Shaping a nanobody against an ArsR-type helix-turn-helix protein

How does one binder satisfy polar groups that are comfortable in water while also covering greasy side chains nearby? That is the problem posed by our site on a bacterial HTH arsR-type domain-containing protein. Its helices and loops offer glutamines, serines and backbone groups, which need hydrogen-bond partners when buried, along with leucines, an isoleucine and several acidic residues.

Here is the target: MKEFLRVMKALSDPTRVKILKILERRSMCVCELQTALGSAQSTTSKHLKILEDAGLAASHKDGLWVNYTLADGRQSAYAASILGNLRHWLNDEGEIGDLLEDIERIDRYEILNKN

And here is our starting nanobody: EVQLVESGGGVVQPGGSLRLSCAASGFTFSDDSMYWYRQAAGIERELIASIDYDGKPYYVDSVKGRFTISRDNSENTMYLQMNSLRAEDTGLYYCATILYSYGGAKAVWGQGTLVTVSS

Predicted complex (target, then binder):
């Protein structure tokens, strides 16, 4: 029961759903997600921790950067099932399409080294 | 209006120490990363240290072990403790933050504080 509810609670937030749809497209660092979502680091990092604890996202350190991807589903059968279905859901939502278009232009090095 | 004001620069001898401060206003200081950059004469401004919202630091190799970044969220102030200073540490030191909006990011800079390391 607890593991199931952890996955379902992680999904019941529009920002966390947006994060998962972004990560279906490409890996992202925190600052790139902040740019995509227009959100503070603290808020974005809390969402990512909830997703990671639920087995829906995974992280990898690379120097200054912590990169996020979708999890591989090995931590939770519930998470694996959701990730498999989510790639087919919400793709026709205009807000998701706009978001996925915007992330094509987001680059971590421009964020830190340019204006 | 977002404002960042550095202080604590000065002239010191090699091996000496300085503590820089960055007073911040006009945004929610506790929510985002803060950055220290350095600009030596004839060189582009370079990141030297950062501290995330949760207090985790990052340092470039040239300052690791000698510099310590910290933040005091109750005072909206970031610090850089610089120990074992070398001539190559001479330059203008800037604090910075990044303001995020949907689909965009913009850096905000302080005016800089001068550090001179000379015998």
């Amino acid at each position: 029961m607890k593991e199931f509810l952890r996955v379902m609670k992680a999904l019941s937030d529009p920002t966390r759903v947006k994060i998962l749809k972004i990560l279906e497209r490409r890996s992202m660092c925190v600052c790139e997600l902040q740019t995509a979502l227009g959100s503070a680091q603290s808020t974005t990092s809390k969402h990512l921790k909830i997703l990671e604890d639920a087995g829906l996202a995974a992280s990898h350190k690379d120097g200054l950067w912590v990169n996020y991807t979708l999890a591989d589903g090995r931590q939770s059968a519930y998470a694996a099932s959701i990730l498999g279905n989510l790639r087919h859901w919400l793709n026709d939502e205009g807000e998701i399409g706009d978001l996925l278009e915007d992330i094509e232009r987001i680059d971590r090095y421009e964020i830190l080294n340019k204006n | 209006e977002v404002q960042l004001v550095e202080s604590g620069g000065g002239v010191v001898q090699p091996g000496g120490s300085l503590r820089l401060s960055c007073a911040a206003s006009g945004f929610t200081f506790s929510d985002d990363s803060m950055y220290w950059y350095r600009q030596a004469a004839g060189i582009e401004r370079e990141l030297i240290a950062s501290i995330d919202y949760d207090g985790k630091p990052y340092y470039v190799d040239s300052v690791k072990g000698r510099f310590t970044i910290s933040r005091d969220n109750s005072e909206n102030t970031m610090y850089l403790q610089m120990n074992s200073l070398r001539a190559e540490d001479t330059g203008l030191y800037y604090c910075a933050t990044i303001l995020y909006s949907y689909g965009g990011a913009k850096a905000v800079w302080g005016q800089g504080t001068l550090v001179t390391v000379s015998s």

Numbering runs sequentially along each chain, without an antibody numbering scheme. At the start, the binder's first recognition loop, CDR1, meets target Gln34, Ala40, Gln41 and Ser42. CDR2 shares the Gln41 helix and reaches target Leu64, while CDR3 touches the region around target Thr35 as well as Asp102, Ile111 and Leu112. Every structure and binding effect we discuss is predicted by computation, and none is measured. We compare each mutant with the parent sequence, meaning the best design up to that point.

1. For Tyr102→Asn, in CDR3, the predicted change in binding is an increase. The tyrosine rests against target Ala36 and Asp102 and hydrogen-bonds to the latter, whereas the asparagine only brushes the target from Thr35 to Gly38. Binder Asp32 also loses its packing against target Ala40. The contacts do not explain the gain, though a large ring may fit awkwardly here. We carry Asn102 forward.

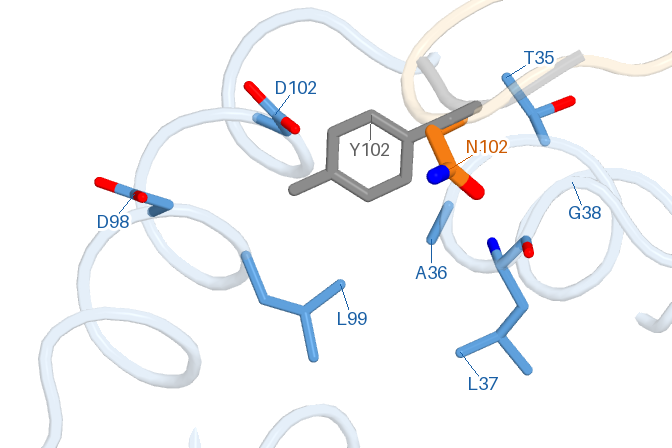
Tyr102→Asn, with the old side chain gray, the new one orange and target residues blue, including Thr35 to Gly38 and Asp102. These views use one predicted model apiece and draw its polar contacts as dashes; a bond that most other predictions lack is treated as absent in the text.

2. It would seem that Tyr35→Arg, in CDR1, leaves predicted affinity far lower. The binder's tyrosine lies against target Leu112, and with arginine there is no longer a reliable model of the complex. A plausible reading is that the leucine suits the face of this ring much better than a flexible, charged group. Tyr35 stays.

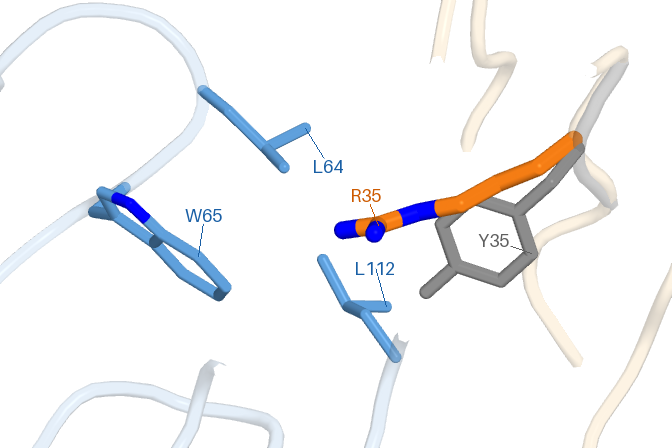
Tyr35→Arg laid onto the parent's pose, with target Leu64, Trp65 and Leu112.

3. In the Gly103→Asp mutant, modelled recognition of the target is poorer than in the parent sequence. This CDR3 glycine makes a backbone-to-backbone hydrogen bond with target Thr35, while the aspartate finds no lasting contact. A close approach between like charges, binder Lys56 and target Lys61, also disappears, but any relief is apparently too small. Adding a side chain may disturb the loop's fit, and we keep glycine.

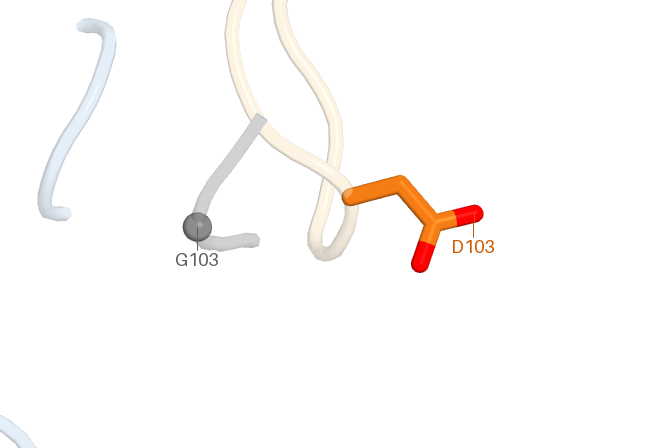
Gly103→Asp, with the old binder laid onto the new pose and no target residue near enough to draw.

4. Swapped into the parent sequence, Tyr58→Phe does not appreciably alter computed binding. Either ring at this CDR2 position sits against Gly63 and Leu64 in a target loop, which suggests that the hydroxyl adds little. Binder Tyr100 loses its contact with target Gly38 at no evident net cost. The parent keeps Tyr58.

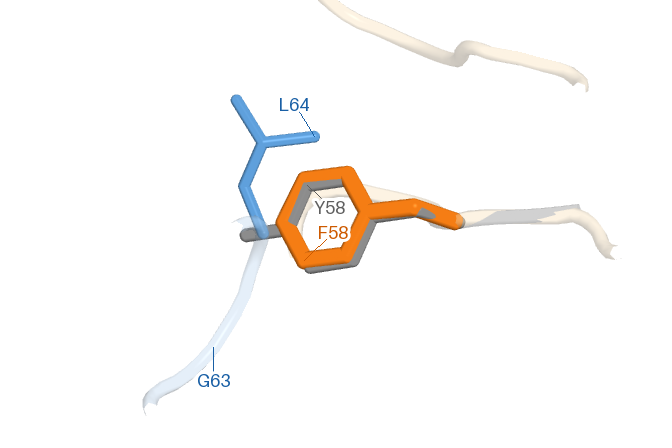
Tyr58→Phe beside target Gly63 and Leu64.

5. If you make Asn102→Arg in this binder, predicted binding goes up. Like the asparagine, the arginine skims target Thr35 to Gly38, but it also reaches the target's Glu95 and Asp102. These touches are light, so we cannot claim a salt bridge. Still, a long, positive side chain could benefit from the attraction of those acidic residues. Arg102 joins the parent sequence.

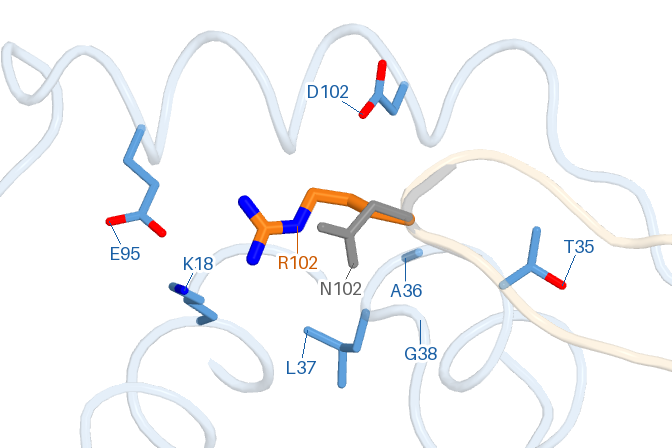
Asn102→Arg with target Lys18, Thr35 to Gly38, Glu95 and Asp102.

6. Ser101→Gly, within CDR3, is predicted to disfavor binding strongly. The serine only grazes target Thr35 and Gly38, yet the glycine mutant cannot be placed on the target with confidence. Such faint contacts hardly account for the loss. Glycine allows a backbone many more conformations, so perhaps the loop becomes harder to hold in shape. We retain Ser101.

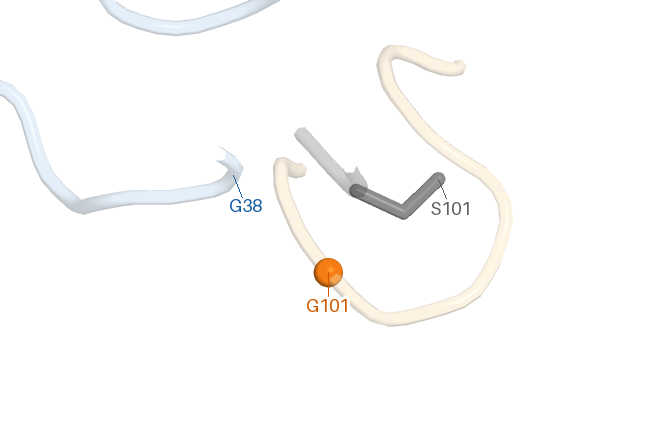
Ser101→Gly near target Gly38.

7. For Tyr100→Gln, the computed change in binding is a large decrease. This CDR3 tyrosine spreads across target Cys31, Gln34, Thr35 and Gly38, where a helix gives way to a loop. The mutant has no dependable bound arrangement. Glutamine can make hydrogen bonds, but it probably cannot replace the broad, rigid surface of the ring. Tyr100 remains.

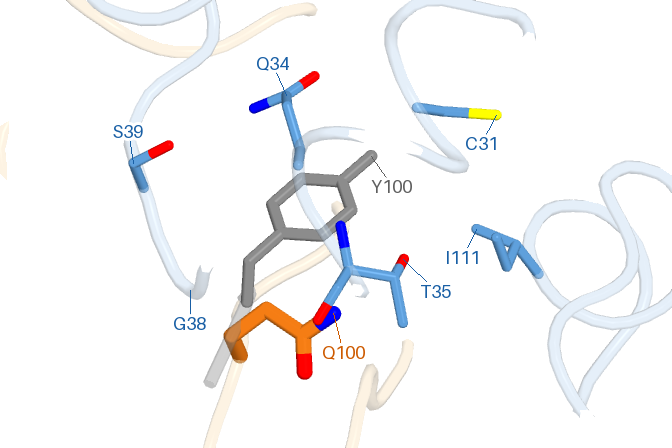
Tyr100→Gln laid onto the parent's pose, with target Cys31, Gln34, Thr35, Gly38, Ser39 and Ile111.

8. It would seem that Tyr35→Trp leaves expected affinity much lower. Where the binder's tyrosine meets target Leu112, tryptophan gives no convincing complex, so being aromatic is not enough. Taken with the arginine result, this suggests a space that is particular about size and shape. We stay with tyrosine.

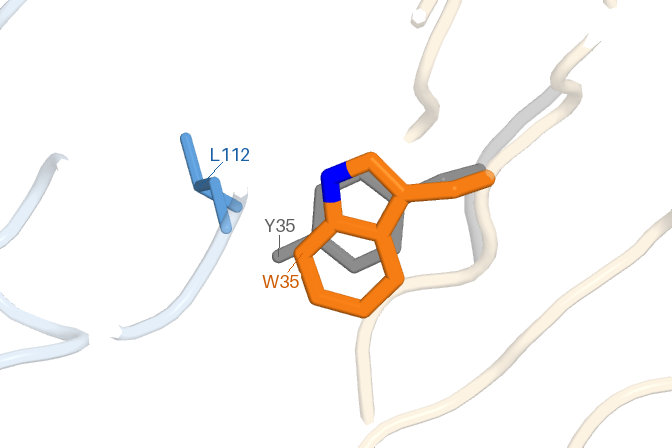
Tyr35→Trp beside target Leu112.

9. In the Gly104→Ser mutant, predicted recognition is improved over the parent sequence. Both residues make only glancing contact with target Thr35, but the next residue in CDR3, Ala105, now settles against that threonine. The benefit may therefore be indirect, with serine restricting the backbone and helping to position its neighbor. We carry Ser104 forward.

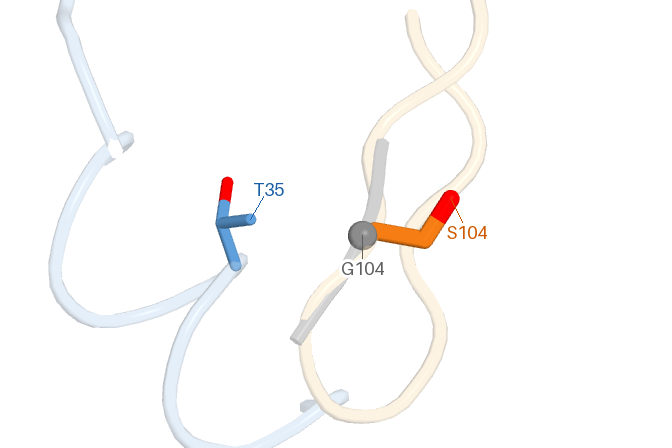
Gly104→Ser near target Thr35.

10. Introduced into the parent sequence, Gly103→Tyr impairs modelled binding. The tyrosine preserves the backbone hydrogen bond to target Thr35, adds packing against target Ala36, Leu99, Asp102 and Ile106, and hydrogen-bonds to the backbone of Leu99. Meanwhile, binder Ala105 comes away from target Thr35. So extra contacts need not make a better design. Since aspartate also does worse, I would infer that the loop benefits from glycine's small size or backbone freedom here. Gly103 stays.

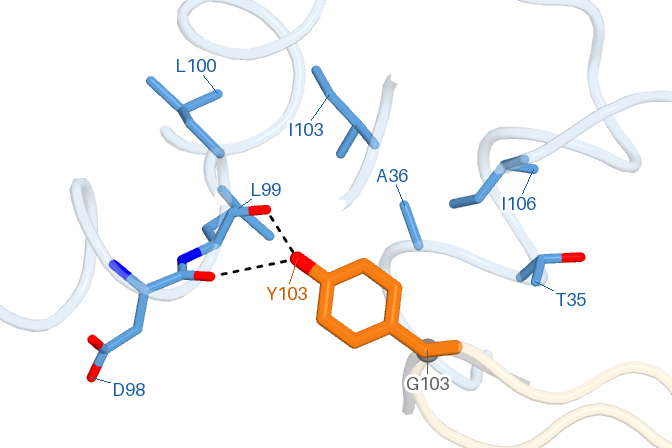
Gly103→Tyr among target residues including Thr35, Ala36, Leu99 and Ile106.

11. If you make Asp32→Val in CDR1, computed binding goes down sharply. The aspartate hydrogen-bonds to target Gln34 and to the backbone of target Gln41; with valine, the binder's placement is uncertain. Valine's hydrocarbon side chain can accept neither bond, which probably removes an important polar anchor. We keep Asp32.

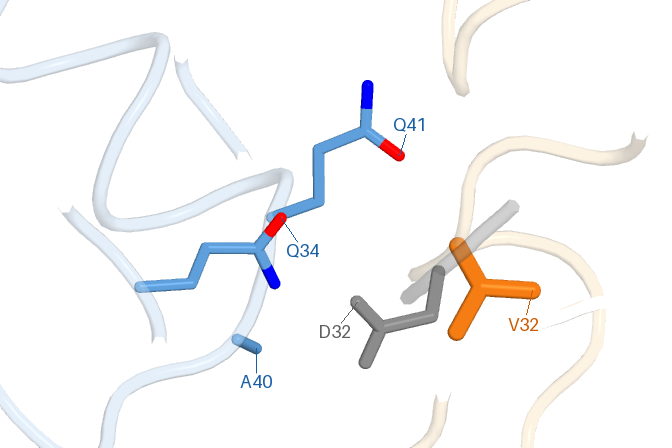
Asp32→Val with target Gln34, Ala40 and Gln41.

12. Ser33→Ala + Ala105→Ser, in CDR1 and CDR3 respectively, is predicted to favor binding. Binder residue 33 gives up its side-chain hydrogen bond to target Gln41 but keeps the backbone one, and binder Asp52 gains a bond to that glutamine. Binder Asp31 and Asp32 pick up packing against target Ser42 and Ala40, respectively. Binder residue 105 stays against target Ile111 but no longer leans on Thr35. CDR1 may be seating more snugly, although we cannot divide the credit between the mutations. Both enter the parent sequence.

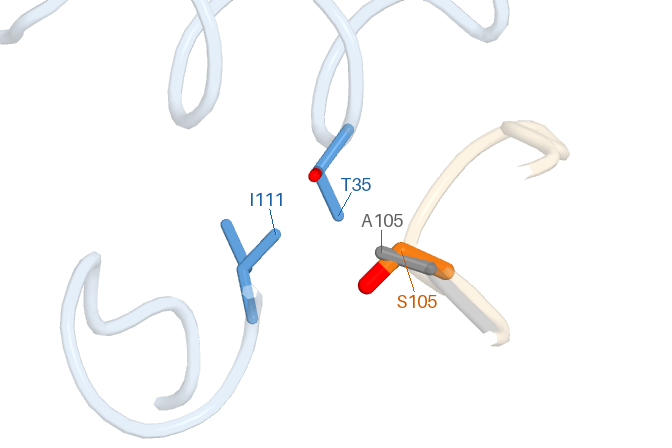
Ala105→Ser with target Thr35 and Ile111.

13. For Asp32→Glu + Asp54→Leu, the expected change in binding is a decrease. Glutamate preserves the aspartate's contacts with target Gln34, Ala40 and Gln41, and CDR2 position 54 has no consistent target contact before or after. However, binder Asp31 loses its packing against target Ala40, and binder Asp52 loses both its packing and its hydrogen bond with target Gln41. The longer acid might displace its neighbors, or the leucine might disturb CDR2. We cannot tell which, and neither mutation is kept.

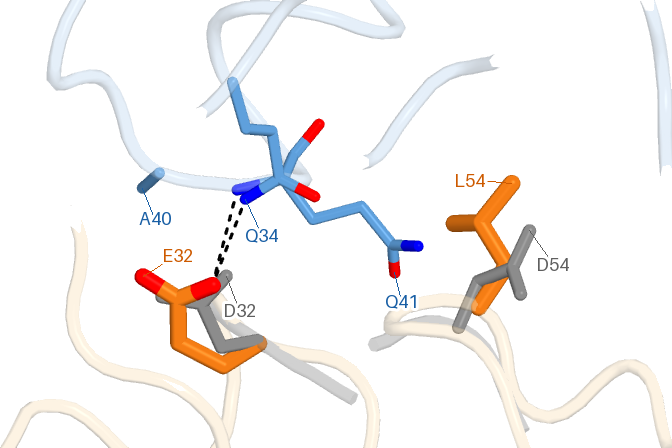
Asp32→Glu + Asp54→Leu with target Gln34, Ala40 and Gln41.

14. It would seem that Ser104→Lys leaves predicted affinity about where it was. Lysine, like serine, just brushes target Thr35. That such different side chains fare alike fits the idea that this position mainly benefits from a backbone less flexible than glycine's. The parent retains Ser104.

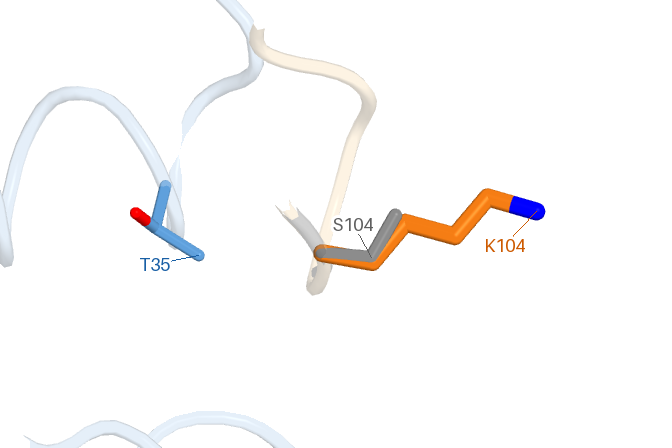
Ser104→Lys near target Thr35.

15. In the Ser101→Tyr mutant, computed recognition is roughly equal to that of the parent sequence. Despite its size, the tyrosine has the same faint contact with target Thr35 and Gly38. Set that beside the large loss with glycine, and having a side chain here appears to matter more than which one it is. Ser101 stays.

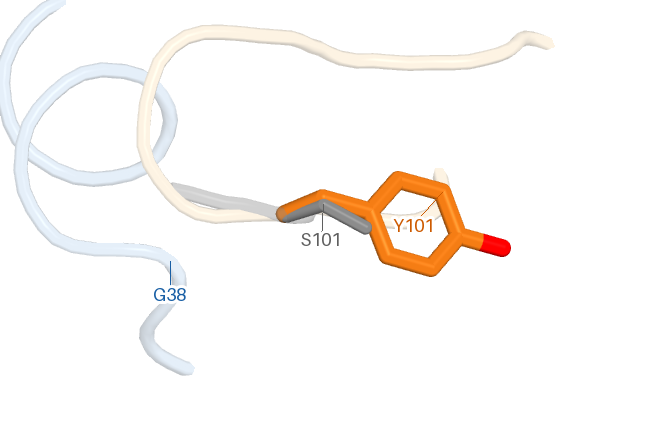
Ser101→Tyr near target Gly38.

16. Swapped into the parent sequence, Arg102→Trp impairs predicted binding. Arginine lightly touches target Thr35 to Gly38, along with Glu95, Asp98 and Leu99. Tryptophan trades that spread for firmer contact with target Leu37 alone. Losing the positive charge near the target's acids may be the cost, and recall that tyrosine, another bulky ring, ranks below even neutral asparagine here. We keep Arg102.

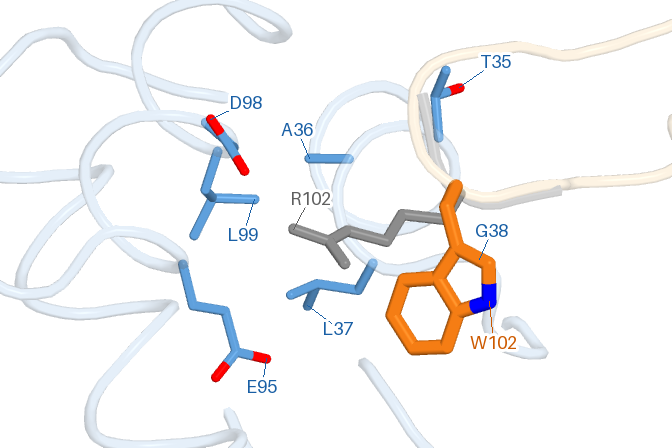
Arg102→Trp with target Thr35 to Gly38, Glu95, Asp98 and Leu99.

17. If you make Ser105→Gly, modelled binding goes down. Serine rests against target Ile111, whereas glycine loses that contact and merely grazes target Thr35. Even a small side chain seems to provide useful packing here, and removing it may also loosen CDR3. Ser105 remains.

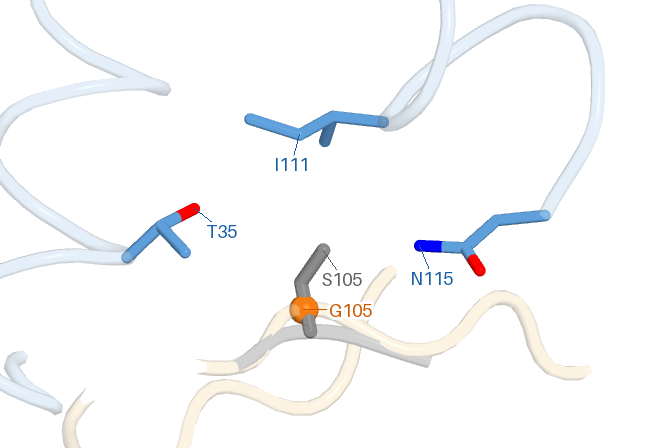
Ser105→Gly with target Thr35, Ile111 and Asn115.

18. Asp32→Val, now in a parent carrying Ala33 and Ser105, is predicted to disfavor binding strongly. The aspartate's hydrogen bonds to target Gln34 and the Gln41 backbone, and its packing against Ala40, give way to a slight touch on Gln41. Binder Tyr58 also loses contact with target Gly63. A large loss in both backgrounds strengthens the case for a polar anchor, and Asp32 stays.

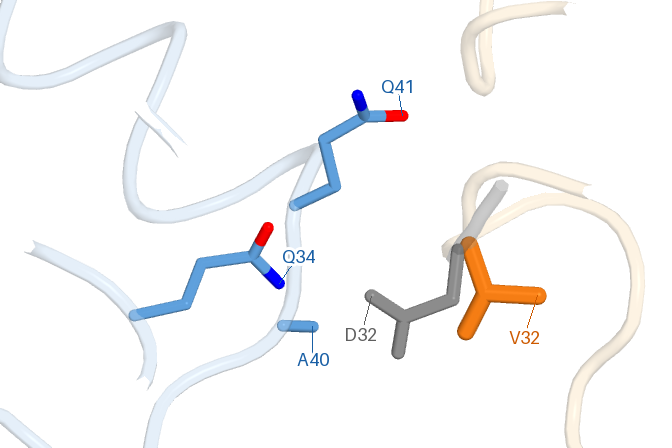
Asp32→Val beside target Gln34, Ala40 and Gln41.

19. For Ile98→Asp, in CDR3, the predicted change in binding is a large decrease. The isoleucine nestles against target Ile111 and Leu112, and the mutant yields no trustworthy bound structure. The likely reason is that a carboxylate would have to shed water beside hydrocarbon side chains that offer nothing in return. We keep Ile98.

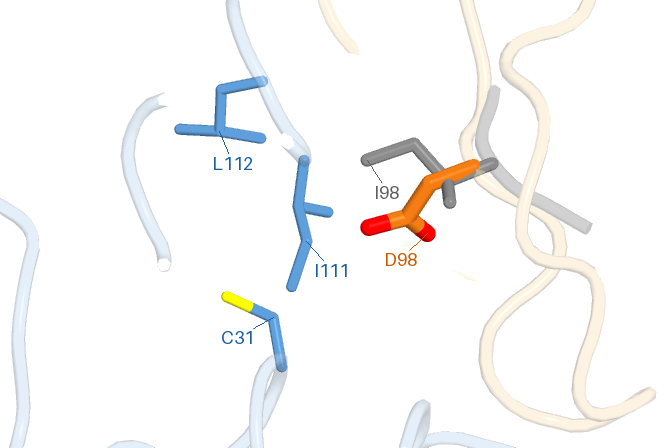
Ile98→Asp laid onto the parent's pose, with target Cys31, Ile111 and Leu112.

The best design overall is therefore mutant 12, which is predicted to bind far better than the start and has a confidently modelled interface. Its net changes are Ser33→Ala + Tyr102→Arg + Gly104→Ser + Ala105→Ser.

Here is its sequence: EVQLVESGGGVVQPGGSLRLSCAASGFTFSDDAMYWYRQAAGIERELIASIDYDGKPYYVDSVKGRFTISRDNSENTMYLQMNSLRAEDTGLYYCATILYSRGSSKAVWGQGTLVTVSS

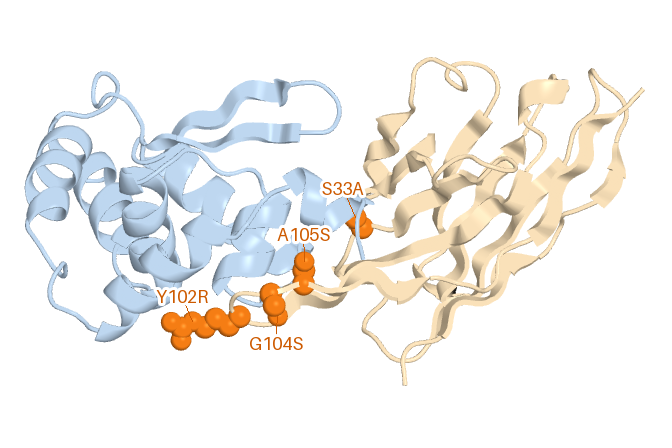
The whole final complex, with the target pale blue, the binder pale orange and side chains that differ from the start as orange spheres.

So what does this target want from a binder? At its polar patch, the predictions favor aspartate at binder position 32, bridging target Gln34 and the Gln41 backbone. Binder Asp31, Asp52 and Tyr53 add to the modelled network around target Gln41, though none is varied here. For packing, the predictions favor binder Tyr35 and the hydrophobic Ile98 against target Leu112, with Ile98 also covering Ile111, and the ring of binder Tyr100 across the helix bearing target Gln34 and Thr35. Either tyrosine or phenylalanine serves at binder position 58.

Along the rest of CDR3, they favor a side chain at 101 and 104, with some latitude in its identity, and glycine at 103. They prefer a flexible, positive arginine at 102, within reach of the target's acidic helix. A small side chain at 105 covers target Ile111, and serine there is favored together with alanine at binder position 33.

What the predictions advise against in the binder is valine at 32, arginine or tryptophan at 35, an acid at 98, and giving up the ring at 100. They also disfavor bulky aromatics at 102, side chains at 103, and glycine at 101, 104 or 105. Against this site, preserving the polar anchor, the close packing and the shape of CDR3 appears to count for more than adding contacts.